The target is a helix-turn-helix domain-containing protein from Enterococcus.

Target sequence: MDTLKLIEKDYATLSLEKAAKQLGYNKNYLSNIIKQKTNKNFSTLLTEQRMKQAKFLIESSTLSIGSIIELVGLKNRTNFYKKFEAIYSKTPSAFRKMTEEP

Starting antibody Fv, with heavy (H:) and light (L:) chains each numbered sequentially: VH: EVQLQQSGTVLARPGASVKMSCKASGYTFTDYLIHWVKQRPGQGLEWIGTILIQKGLKSYNQKFKGKAKLTAVTSASTAYMEVSSLTNEDSAVYYCTRQDLYSYMSFDYWGQGTSVTVSS VL: DVLMTQTPLSLPVSLGDQASISCRSSQSLLGDDGNNLLEWYLQKPGQSPKLLIYKASNLASGVPDRFSGSGSGTDFTLKISRVEAEDLGVYYCFQNYLGDTFGGGTKLEIK

Here is the predicted structure of the unmutated complex.
């Protein structure tokens, strides 16, 4: 499904409007197909991908949480912390691996 | 040795665009972010945005969204910034600097700056 | 957005004096991991900025130990125990915890 591939590749900047334009669909038609096939709306799928990528960067780098939020295309820091803890049952800092190696 | 070599001075007219470069050497380009910083004559430093080279992810200061566009060519170890719709307020020195993915230090090495002058 | 306020704007000194520069942020820079994500840069005349201090108090490589940083949360200080001619220029604080923001700068200059 081409929409899911776009979300995986372009999650940081993608919108429903951009996805519809790139795939050659009407925006409302694309929205309905996504809901029908995945039982989730486009914004939910996009947010899930952004959260997954944020968790990866948290685990694999020393970037500040604020920088990671912005890089993956998220906007609200407070909302990020709430949703992250709801999904992963821990704070973002609890997933931070210590860089004990040089 | 680590170097960030920036492109030369630009004289431009209002309404034009300028694309400047930042060529990296002496380190693994894909392990870093490249940041861009503006400094108007006699003024302080202003952060423009960053590109995470490994993934091509970008973040911009809201003030510069639509004004600045960040890109990179990994095979050339070169980052680029394009500033569009130039006005007198865009006359400045523009620095590139790097940030390590694996270190707590932010901007440990800086380019020499690119001077842009916008005149009618 | 986070506002970064530096005081003083200009700090005239004699060589050998102690100097102290303040940086205040509008929001706490104390990260979830216990690190204060505040840095200090020096820009000498005609040069690019250089990193002096990271995580509020850690000296960058090659920085003389007459420089020290302190503070936590919203209030931070850079001190120079004995000012030398090579220390003259503009000092900037910087945070990248809540966005990316420079302070307005403090010019260290000879009386």
């Amino acid at each position: 499904m081409d929409t899911l591939k776009l979300i995986e590749k372009d999650y940081a900047t993608l919108s429903l409007e951009k996805a519809a334009k790139q795939l050659g669909y009407n925006k409302n038609y694309l929205s309905n197909i996504i809901k029908q096939k995945t039982n989730k709306n486009f914004s939910t799928l996009l947010t899930e991908q952004r959260m997954k990528q944020a968790k990866f960067l948290i685990e694999s780098s020393t970037l500040s949480i604020g920088s990671i939020i912005e890089l993956v295309g998220l906007k609200n820091r407070t909302n990020f912390y709430k949703k992250f803890e709801a999904i992963y049952s821990k704070t973002p800092s609890a997933f931070r691996k210590m860089t004990e190696e040089p | 040795e680590v170097q960030l070599q920036q492109s030369g001075t630009v004289l431009a007219r209002p309404g034009a665009s300028v694309k400047m470069s930042c060529k990296a050497s002496g380190y693994t380009f894909t392990d870093y972010l490249i940041h861009w910083v503006k400094q108007r004559p006699g003024q302080g430093l202003e952060w423009i945005g960053t590109i995470l080279i490994q993934k091509g992810l970008k973040s911009y200061n809201q003030k510069f969204k639509g004004k600045a566009k960040l890109t990179a060519v990994t095979s050339a170890s070169t980052a680029y910034m394009e500033v569009s719709s130039l006005t007198n307020e865009d006359s400045a020195v523009y620095y590139c600097t790097r940030q390590d993915l694996y270190s707590y230090m932010s901007f440990d090495y800086w380019g020499q700056g690119t001077s842009v002058t916008v005149s009618s | 957005d986070v506002l970064m306020t530096q005081t003083p704007l200009s700090l005239p000194v004699s060589l050998g004096d102690q100097a102290s520069i303040s940086c205040r942020s509008s929001q706490s820079l104390l990260g979830d991991d216990g690190n204060n994500l505040l840095e200090w840069y020096l820009q000498k005349p005609g040069q690019s900025p250089k990193l002096l201090i990271y995580k509020a108090s850690n000296l960058a490589s090659g920085v003389p130990d007459r420089f020290s940083g302190s503070g936590s949360g919203t209030d931070f200080t850079l001190k120079i125990s004995r000012v030398e001619a090579e220390d003259l220029g503009v000092y900037y604080c910087f945070q990248n915890y809540l966005g990316d923001t420079f302070g307005g700068g403090t010019k260290l200059e000879i009386k």

All structures and binding outcomes here are computed predictions, with no affinity measurements behind them.

## Round 1

H:Asp100Lys reverses the charge of a CDR-H3 residue that only grazes target Thr62. Predicted binding is much weaker, and the starting design remains the current lead. The variant cannot be placed on the target reliably. So faint a contact does not explain the loss; the aspartate may instead help shape the loop.

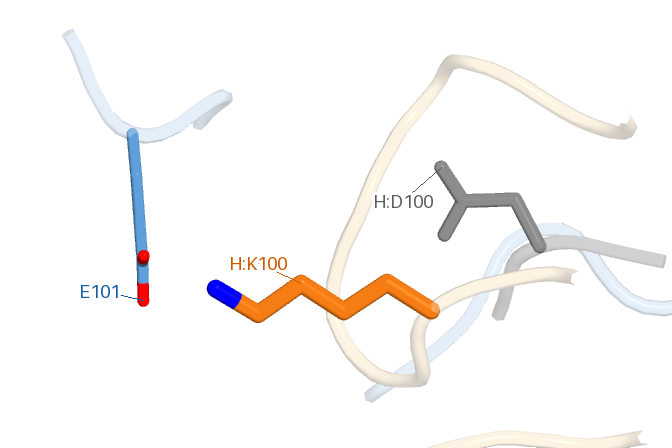
H:Asp100Lys near target Glu101, with the old side chain in gray, the new one in orange and target residues in blue. In every panel, a dashed line is a polar contact in that particular model; the text counts only contacts that most of the models share.

## Round 2

H:Gln99Phe puts an aromatic ring at the base of CDR-H3, where the glutamine brushes target Leu63. Predicted affinity falls sharply, and the mutation is dropped. No dependable binding mode emerges, possibly because the rigid ring crowds a site suited to a flexible polar side chain.

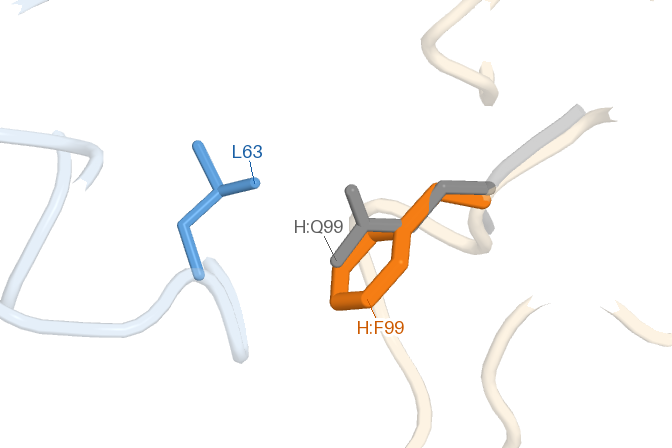
H:Gln99Phe beside target Leu63.

## Round 3

H:Tyr104Arg replaces a CDR-H3 ring that rests against target Thr62. The variant has far weaker predicted binding and is set aside. Its position on the target is uncertain. A mobile, charged arginine is probably a poor substitute for the flat surface that tyrosine offers the threonine.

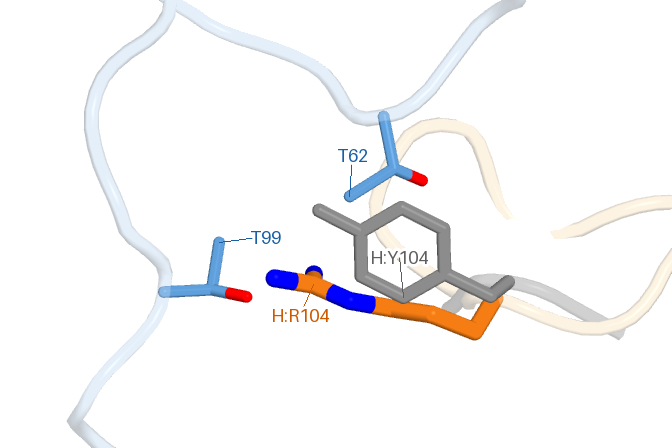
H:Tyr104Arg with target Thr62 and Thr99, the variant overlaid on the earlier design's pose.

## Round 4

The mutations are H:Leu57Pro + H:Tyr102Phe + L:Leu98Arg. H:Leu57 in CDR-H2 lies against target Tyr11 and Leu71, H:Tyr102 skims target Ser60 and Thr62, and L:Leu98 in CDR-L3 leans on target Arg77.

Predicted affinity falls steeply, so none is kept. The complex has no well-defined arrangement. Proline could distort CDR-H2, and the new arginine could repel target Arg77, but the effects cannot be separated.

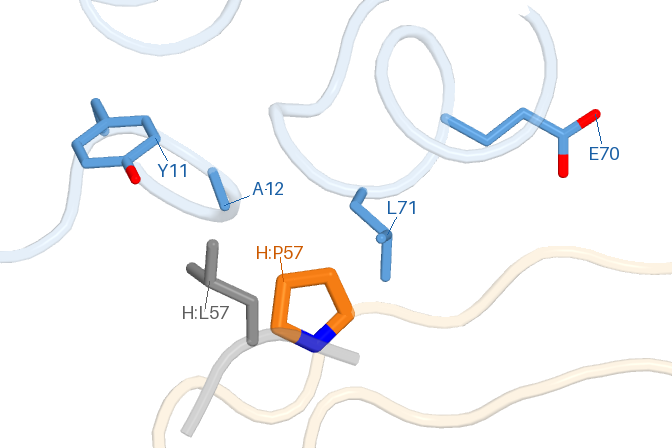
H:Leu57Pro among target Tyr11, Ala12, Glu70 and Leu71.

## Round 5

H:Tyr102Phe + L:Asp32Thr + L:Asp33Gly removes a hydroxyl from CDR-H3 and two acids from CDR-L1. H:Tyr102 lightly touches target Ser60 and Thr62. L:Asp32 hydrogen-bonds to target Tyr81 and sits against Ser93, which L:Asp33 only grazes.

Binding is predicted to be much weaker, and the current lead stands. The model finds no convincing placement. Losing the L:Asp32 carboxylate is a plausible cause, though the other mutations may contribute.

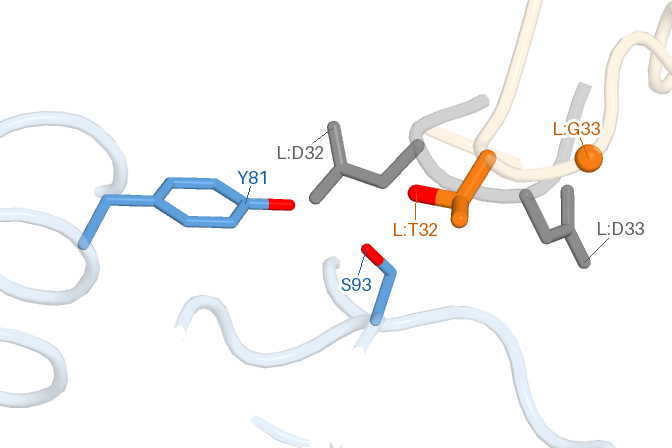
L:Asp32Thr + L:Asp33Gly with target Tyr81 and Ser93, the variant overlaid on the earlier design's pose.

## Round 6

L:Tyr97Phe removes the hydroxyl from a CDR-L3 residue whose backbone hydrogen-bonds to target Arg77. Predicted affinity rises, and the variant becomes the current lead. The phenylalanine makes only light contact with target Ser64, Gly66 and Arg77, which does not account for the gain.

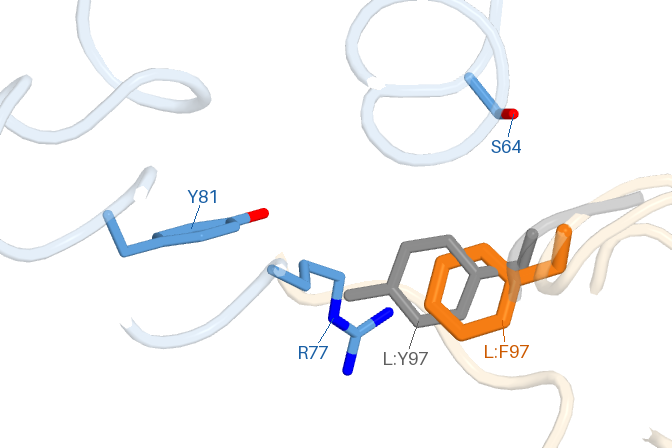
L:Tyr97Phe near target Ser64, Arg77 and Tyr81.

## Round 7

H:Leu101Tyr enlarges a CDR-H3 residue that nestles against target Ser61 and Leu63 while its backbone hydrogen-bonds to Thr62. Predicted binding is weaker, and leucine stays.

Tyrosine keeps the Ser61 and Thr62 contacts but loses Leu63. CDR-H2 gains contacts with target Ser67, Glu70 and Leu71, while the L:Asn96 backbone loses its bond to target Ser64. The larger ring may nudge the antibody into a less favorable fit.

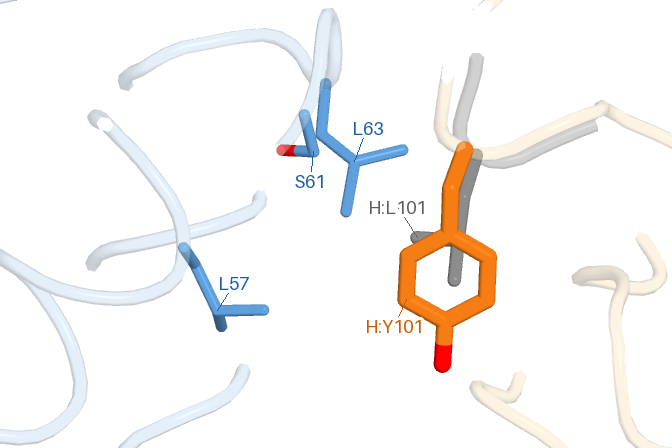
H:Leu101Tyr with target Leu57, Ser61 and Leu63.

## Round 8

H:Leu33Ser + H:Thr50Ile + H:Lys55Glu alters CDR-H1 and CDR-H2. H:Leu33 presses on target Leu63, H:Thr50 brushes target Leu71, and H:Lys55 hydrogen-bonds to target Gln53 while lying along Phe56. Predicted affinity falls, and the set is discarded.

The serine hardly reaches Leu63, the isoleucine makes only glancing contacts, and the glutamate has no stable partner. The bond from L:Asn96 to target Ser64 also disappears. Together these losses seem to outweigh new H:Leu52 packing against target Leu63 and Leu71 and a salt bridge from H:Lys65 to target Glu70.

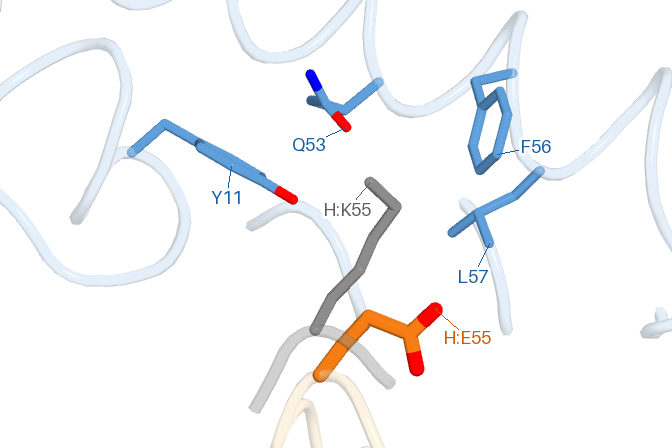
H:Lys55Glu with target Tyr11, Gln53, Phe56 and Leu57.

## Round 9

H:Tyr102Ser shrinks a CDR-H3 side chain in loose contact with target Ser60, Ser61 and Thr62. The result is far weaker predicted binding, leaving the current lead unchanged. Serine retains just a faint touch on Thr62. The lost contacts are slight for such a penalty, so a larger side chain may be supporting the loop itself.

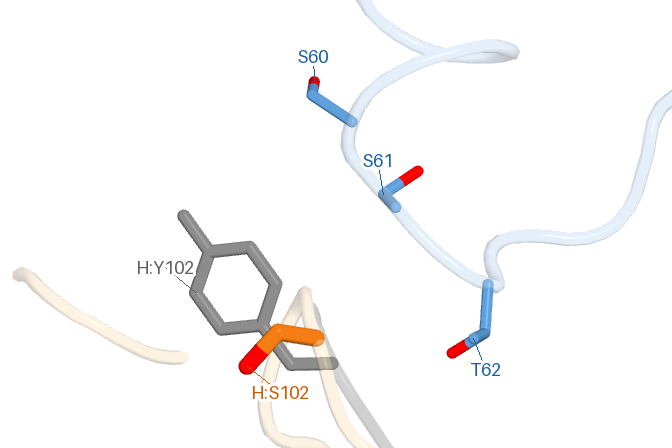
H:Tyr102Ser beside target Ser60, Ser61 and Thr62.

## Round 10

H:Leu101Ile moves the branch point of the side chain that meets target Ser61 and Leu63, at a residue whose backbone bonds to Thr62. Predicted binding is stronger, and the mutation is carried forward.

Isoleucine preserves the Thr62 hydrogen bonds but gives up the close packing. Elsewhere, L:Asp32 gains packing and a hydrogen bond with target Tyr81, and the L:Gly99 backbone bonds to target Glu70. A compact, beta-branched residue may steady CDR-H3 and let the light chain seat better.

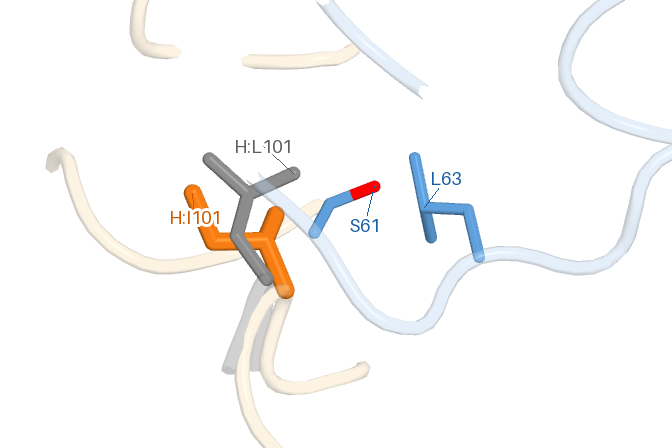
H:Leu101Ile with target Ser61 and Leu63.

## Round 11

H:Lys58Ile + L:Phe97Tyr + L:Leu98Glu includes a return to the original tyrosine. H:Lys58 skims target Glu70 and Leu71. In the current lead, L:Phe97 rests on target Arg77 and bonds to it through the backbone, while L:Leu98 grazes the same arginine.

Predicted affinity rises, and all three mutations are retained. Tyrosine keeps the phenylalanine's contacts and adds a side-chain hydrogen bond to Arg77. H:Ile58 remains peripheral, and L:Glu98 lightly touches target Glu70 and Arg77. A more polar, acidic setting plausibly suits the arginine, but no single mutation can be credited, especially as phenylalanine alone was favored in round 6.

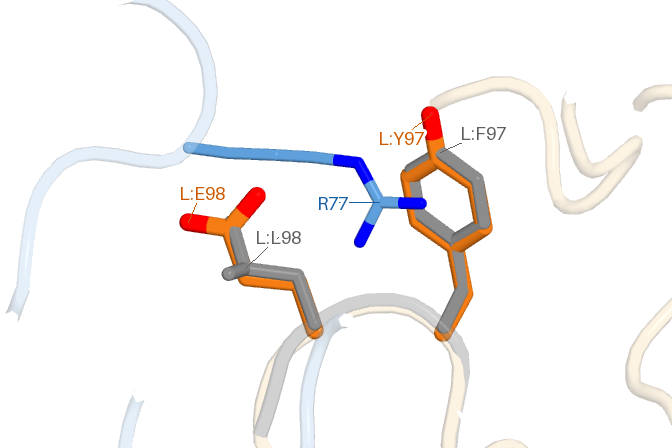
L:Phe97Tyr + L:Leu98Glu beside target Arg77.

## Round 12

H:Asp100Lys is tried again, now on the current lead, where the aspartate still only brushes target Thr62. Predicted affinity falls by a wide margin, and aspartate is kept.

The lysine finds no lasting contact and the antibody shifts, parting H:Leu52 from target Leu57 and L:Asp32 from its packing against target Ser93. These distant losses are consistent with an indirect, structural role for the aspartate.

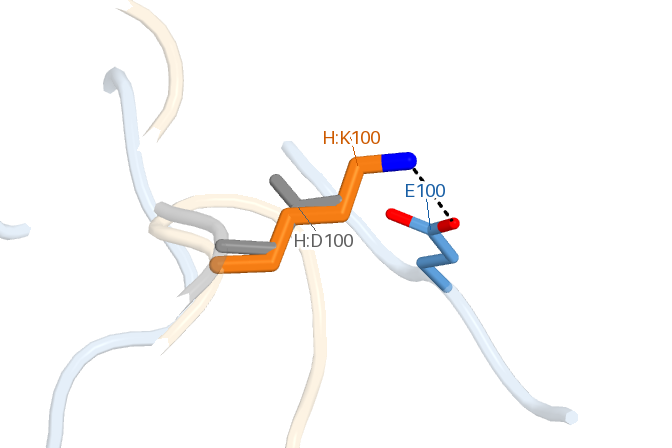
H:Asp100Lys near target Glu100.

## Round 13

The mutations are H:Lys55Arg + H:Leu57Asn + L:Asp32Ser. H:Lys55 bonds to target Gln53 and lies across Phe56 and Leu57. H:Leu57 contacts target Tyr11 and Leu71, and L:Asp32 both touches and hydrogen-bonds to target Tyr81 and Ser93.

Much weaker binding is predicted, so the set is not adopted. No reliable complex is modelled. A polar amide on a hydrophobic patch and the loss of the CDR-L1 carboxylate are both plausible liabilities, but their shares are unknown.

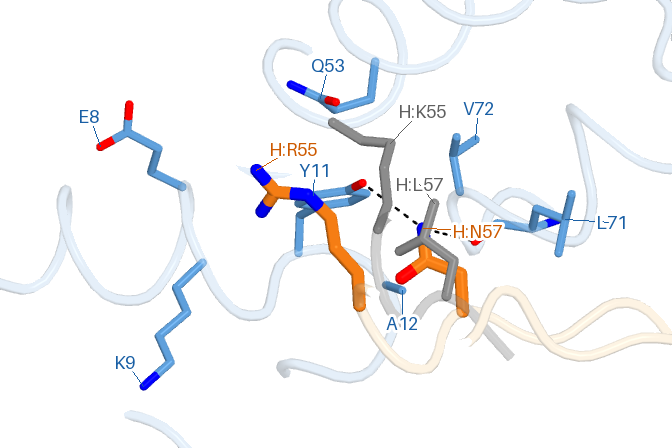
H:Lys55Arg + H:Leu57Asn with nearby target residues, including Tyr11, Gln53 and Leu71.

## Round 14

H:Leu57Ala trims the side chain that spans target Tyr11 and Leu71 to a methyl group. Predicted affinity falls markedly, and leucine is retained.

Alanine still meets Leu71 but cannot reach Tyr11. Packing of H:Ser59 against target Leu71 and of L:Asp32 against target Ser93 is also lost, although H:Ile101 now meets target Leu63. Tested alone, this mutation suggests that the patch needs a hydrophobic side chain with leucine's reach.

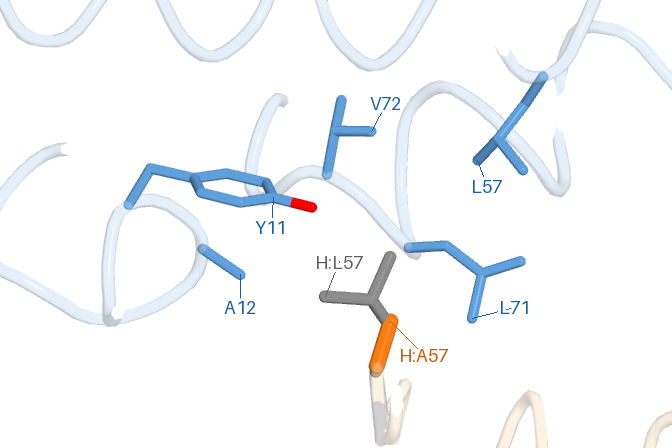
H:Leu57Ala among target Tyr11, Ala12, Leu57, Leu71 and Val72.

## Round 15

H:Thr50Asp + H:Tyr102Lys + L:Asp100Lys changes three residues with marginal contacts. H:Thr50 grazes target Leu71, H:Tyr102 target Ser60 and Thr62, and L:Asp100 in CDR-L3 target Ser67. Predicted binding is stronger, making this variant the current lead.

L:Lys100 hydrogen-bonds to Ser67, while both new heavy-chain residues keep their predecessors' light contacts. L:Asp32 gains a bond to target Thr91, and H:Ser59 loses its hold on target Glu70 and Leu71. The new bonds may explain the gain, although no mutation is isolated. Lysine's length may let it fill in at H:102 where serine could not.

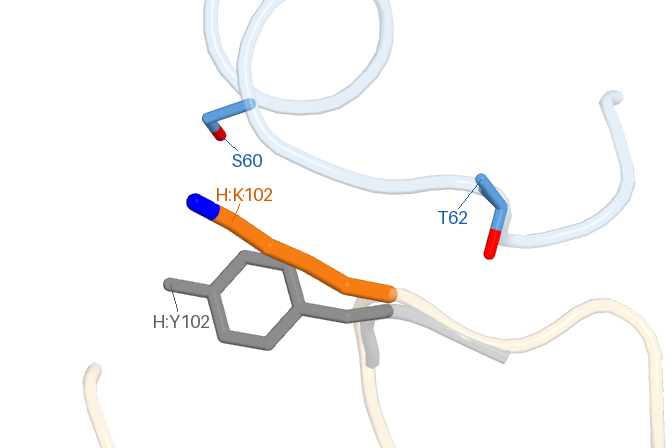
H:Tyr102Lys beside target Ser60 and Thr62.

## Round 16

H:Leu57Tyr + H:Ile101Gly + H:Ser103Gly enlarges the residue against target Tyr11 and Leu71 and removes the side chains of two CDR-H3 residues whose backbones bond to target Thr62.

A large fall in predicted affinity follows, and the mutations are dropped. The binding mode is unresolved. Glycine can still make backbone hydrogen bonds, but two glycines may leave the loop too flexible to hold them. The tyrosine could also be too bulky.

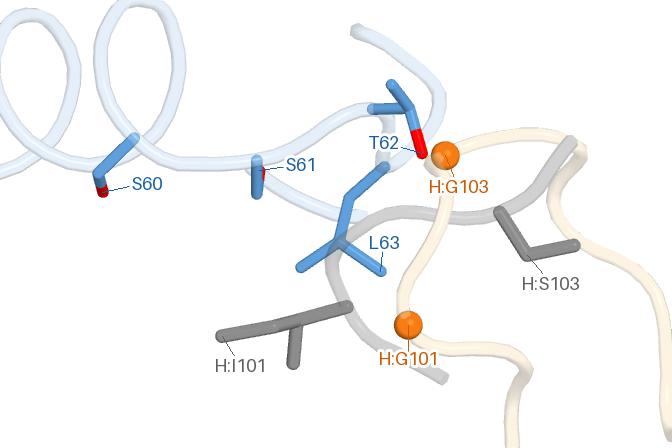
H:Ile101Gly + H:Ser103Gly with target Ser60, Ser61, Thr62 and Leu63, the variant overlaid on the earlier design's pose.

## Round 17

L:Asp32Met replaces a residue that sits against target Tyr81 and Ser93 and hydrogen-bonds to Thr91 and to both the side chain and backbone of Ser93. Predicted binding is far weaker, so aspartate stays.

Methionine lies against Tyr81 and Thr91 but makes none of those bonds. The L:Tyr97 side chain also loses its bond to target Arg77, while H:Ser59 gains contact with target Glu70. Nonpolar packing apparently cannot replace a carboxylate among these hydroxyl and backbone donors.

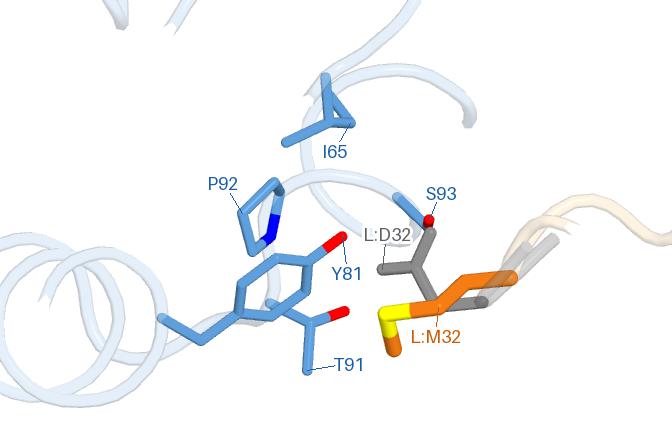
L:Asp32Met with target Ile65, Tyr81, Thr91, Pro92 and Ser93.

## Round 18

L:Glu98Asp shortens an acidic side chain in light contact with target Glu70 and Arg77. Predicted affinity is essentially unchanged, and the current lead keeps glutamate. The aspartate sits close to the like-charged Glu70 with no evident cost, suggesting that side-chain length matters little here.

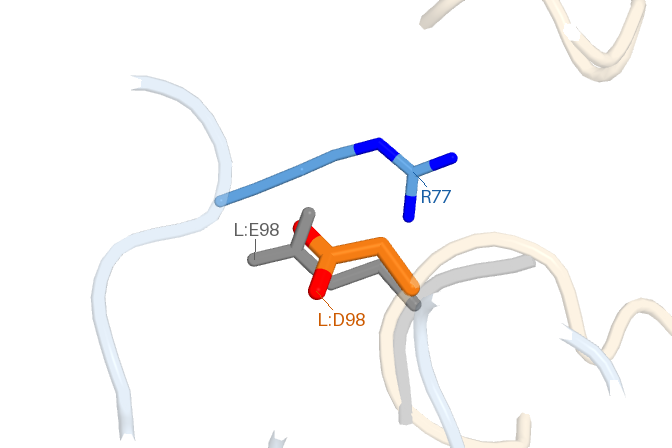
L:Glu98Asp near target Arg77.

## Final design and target preferences

The best design overall comes from round 15: VH: EVQLQQSGTVLARPGASVKMSCKASGYTFTDYLIHWVKQRPGQGLEWIGDILIQKGLISYNQKFKGKAKLTAVTSASTAYMEVSSLTNEDSAVYYCTRQDIKSYMSFDYWGQGTSVTVSS VL: DVLMTQTPLSLPVSLGDQASISCRSSQSLLGDDGNNLLEWYLQKPGQSPKLLIYKASNLASGVPDRFSGSGSGTDFTLKISRVEAEDLGVYYCFQNYEGKTFGGGTKLEIK

It differs from the start by H:Thr50Asp + H:Lys58Ile + H:Leu101Ile + H:Tyr102Lys + L:Leu98Glu + L:Asp100Lys. Its predicted binding is much stronger, and its interface is modelled with confidence.

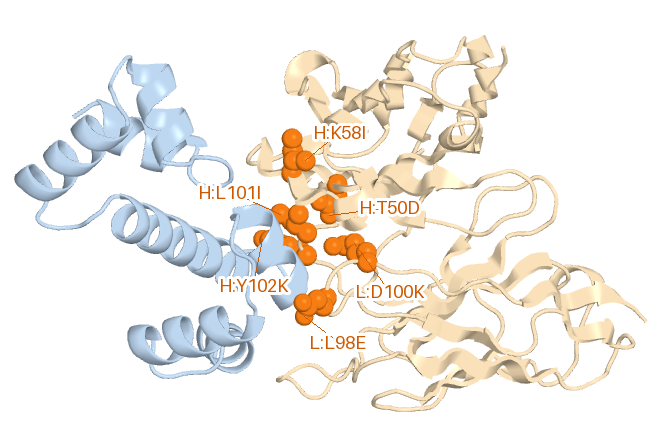
The whole final complex, with the target in pale blue, the binder in pale orange and side chains that differ from the start as orange spheres.

The predictions favor a hydrophobic heavy-chain surface, with H:Leu33 on target Leu63, H:Leu52 on target Leu57 and Leu71, and H:Leu57 reaching both target Tyr11 and Leu71. Alongside, H:Lys55 offers a long chain to target Phe56 and a hydrogen bond to Gln53.

Target Thr62 is held by the backbones of H:Ile101 and H:Ser103 and by the ring of H:Tyr104. Isoleucine is preferred to leucine or tyrosine at H:101. H:Gln99, H:Asp100 and a sizeable residue at H:102 appear to matter despite scant direct contact.

On the light chain, the predictions favor polar partners: a carboxylate at L:32 for target Thr91 and Ser93, an aromatic residue at L:97 for target Arg77, and, less certainly, lysine at L:100 for target Ser67. The backbones of L:Asn96 and L:Gly99 bond to target Ser64 and Glu70, and either acid serves at L:98.

The predictions argue against truncating H:Leu57, making L:Asp32 hydrophobic, or introducing phenylalanine at H:99, lysine at H:100, serine at H:102 or arginine at H:104. Glycines in the Thr62-binding loop are also suspect, though tested only in combination.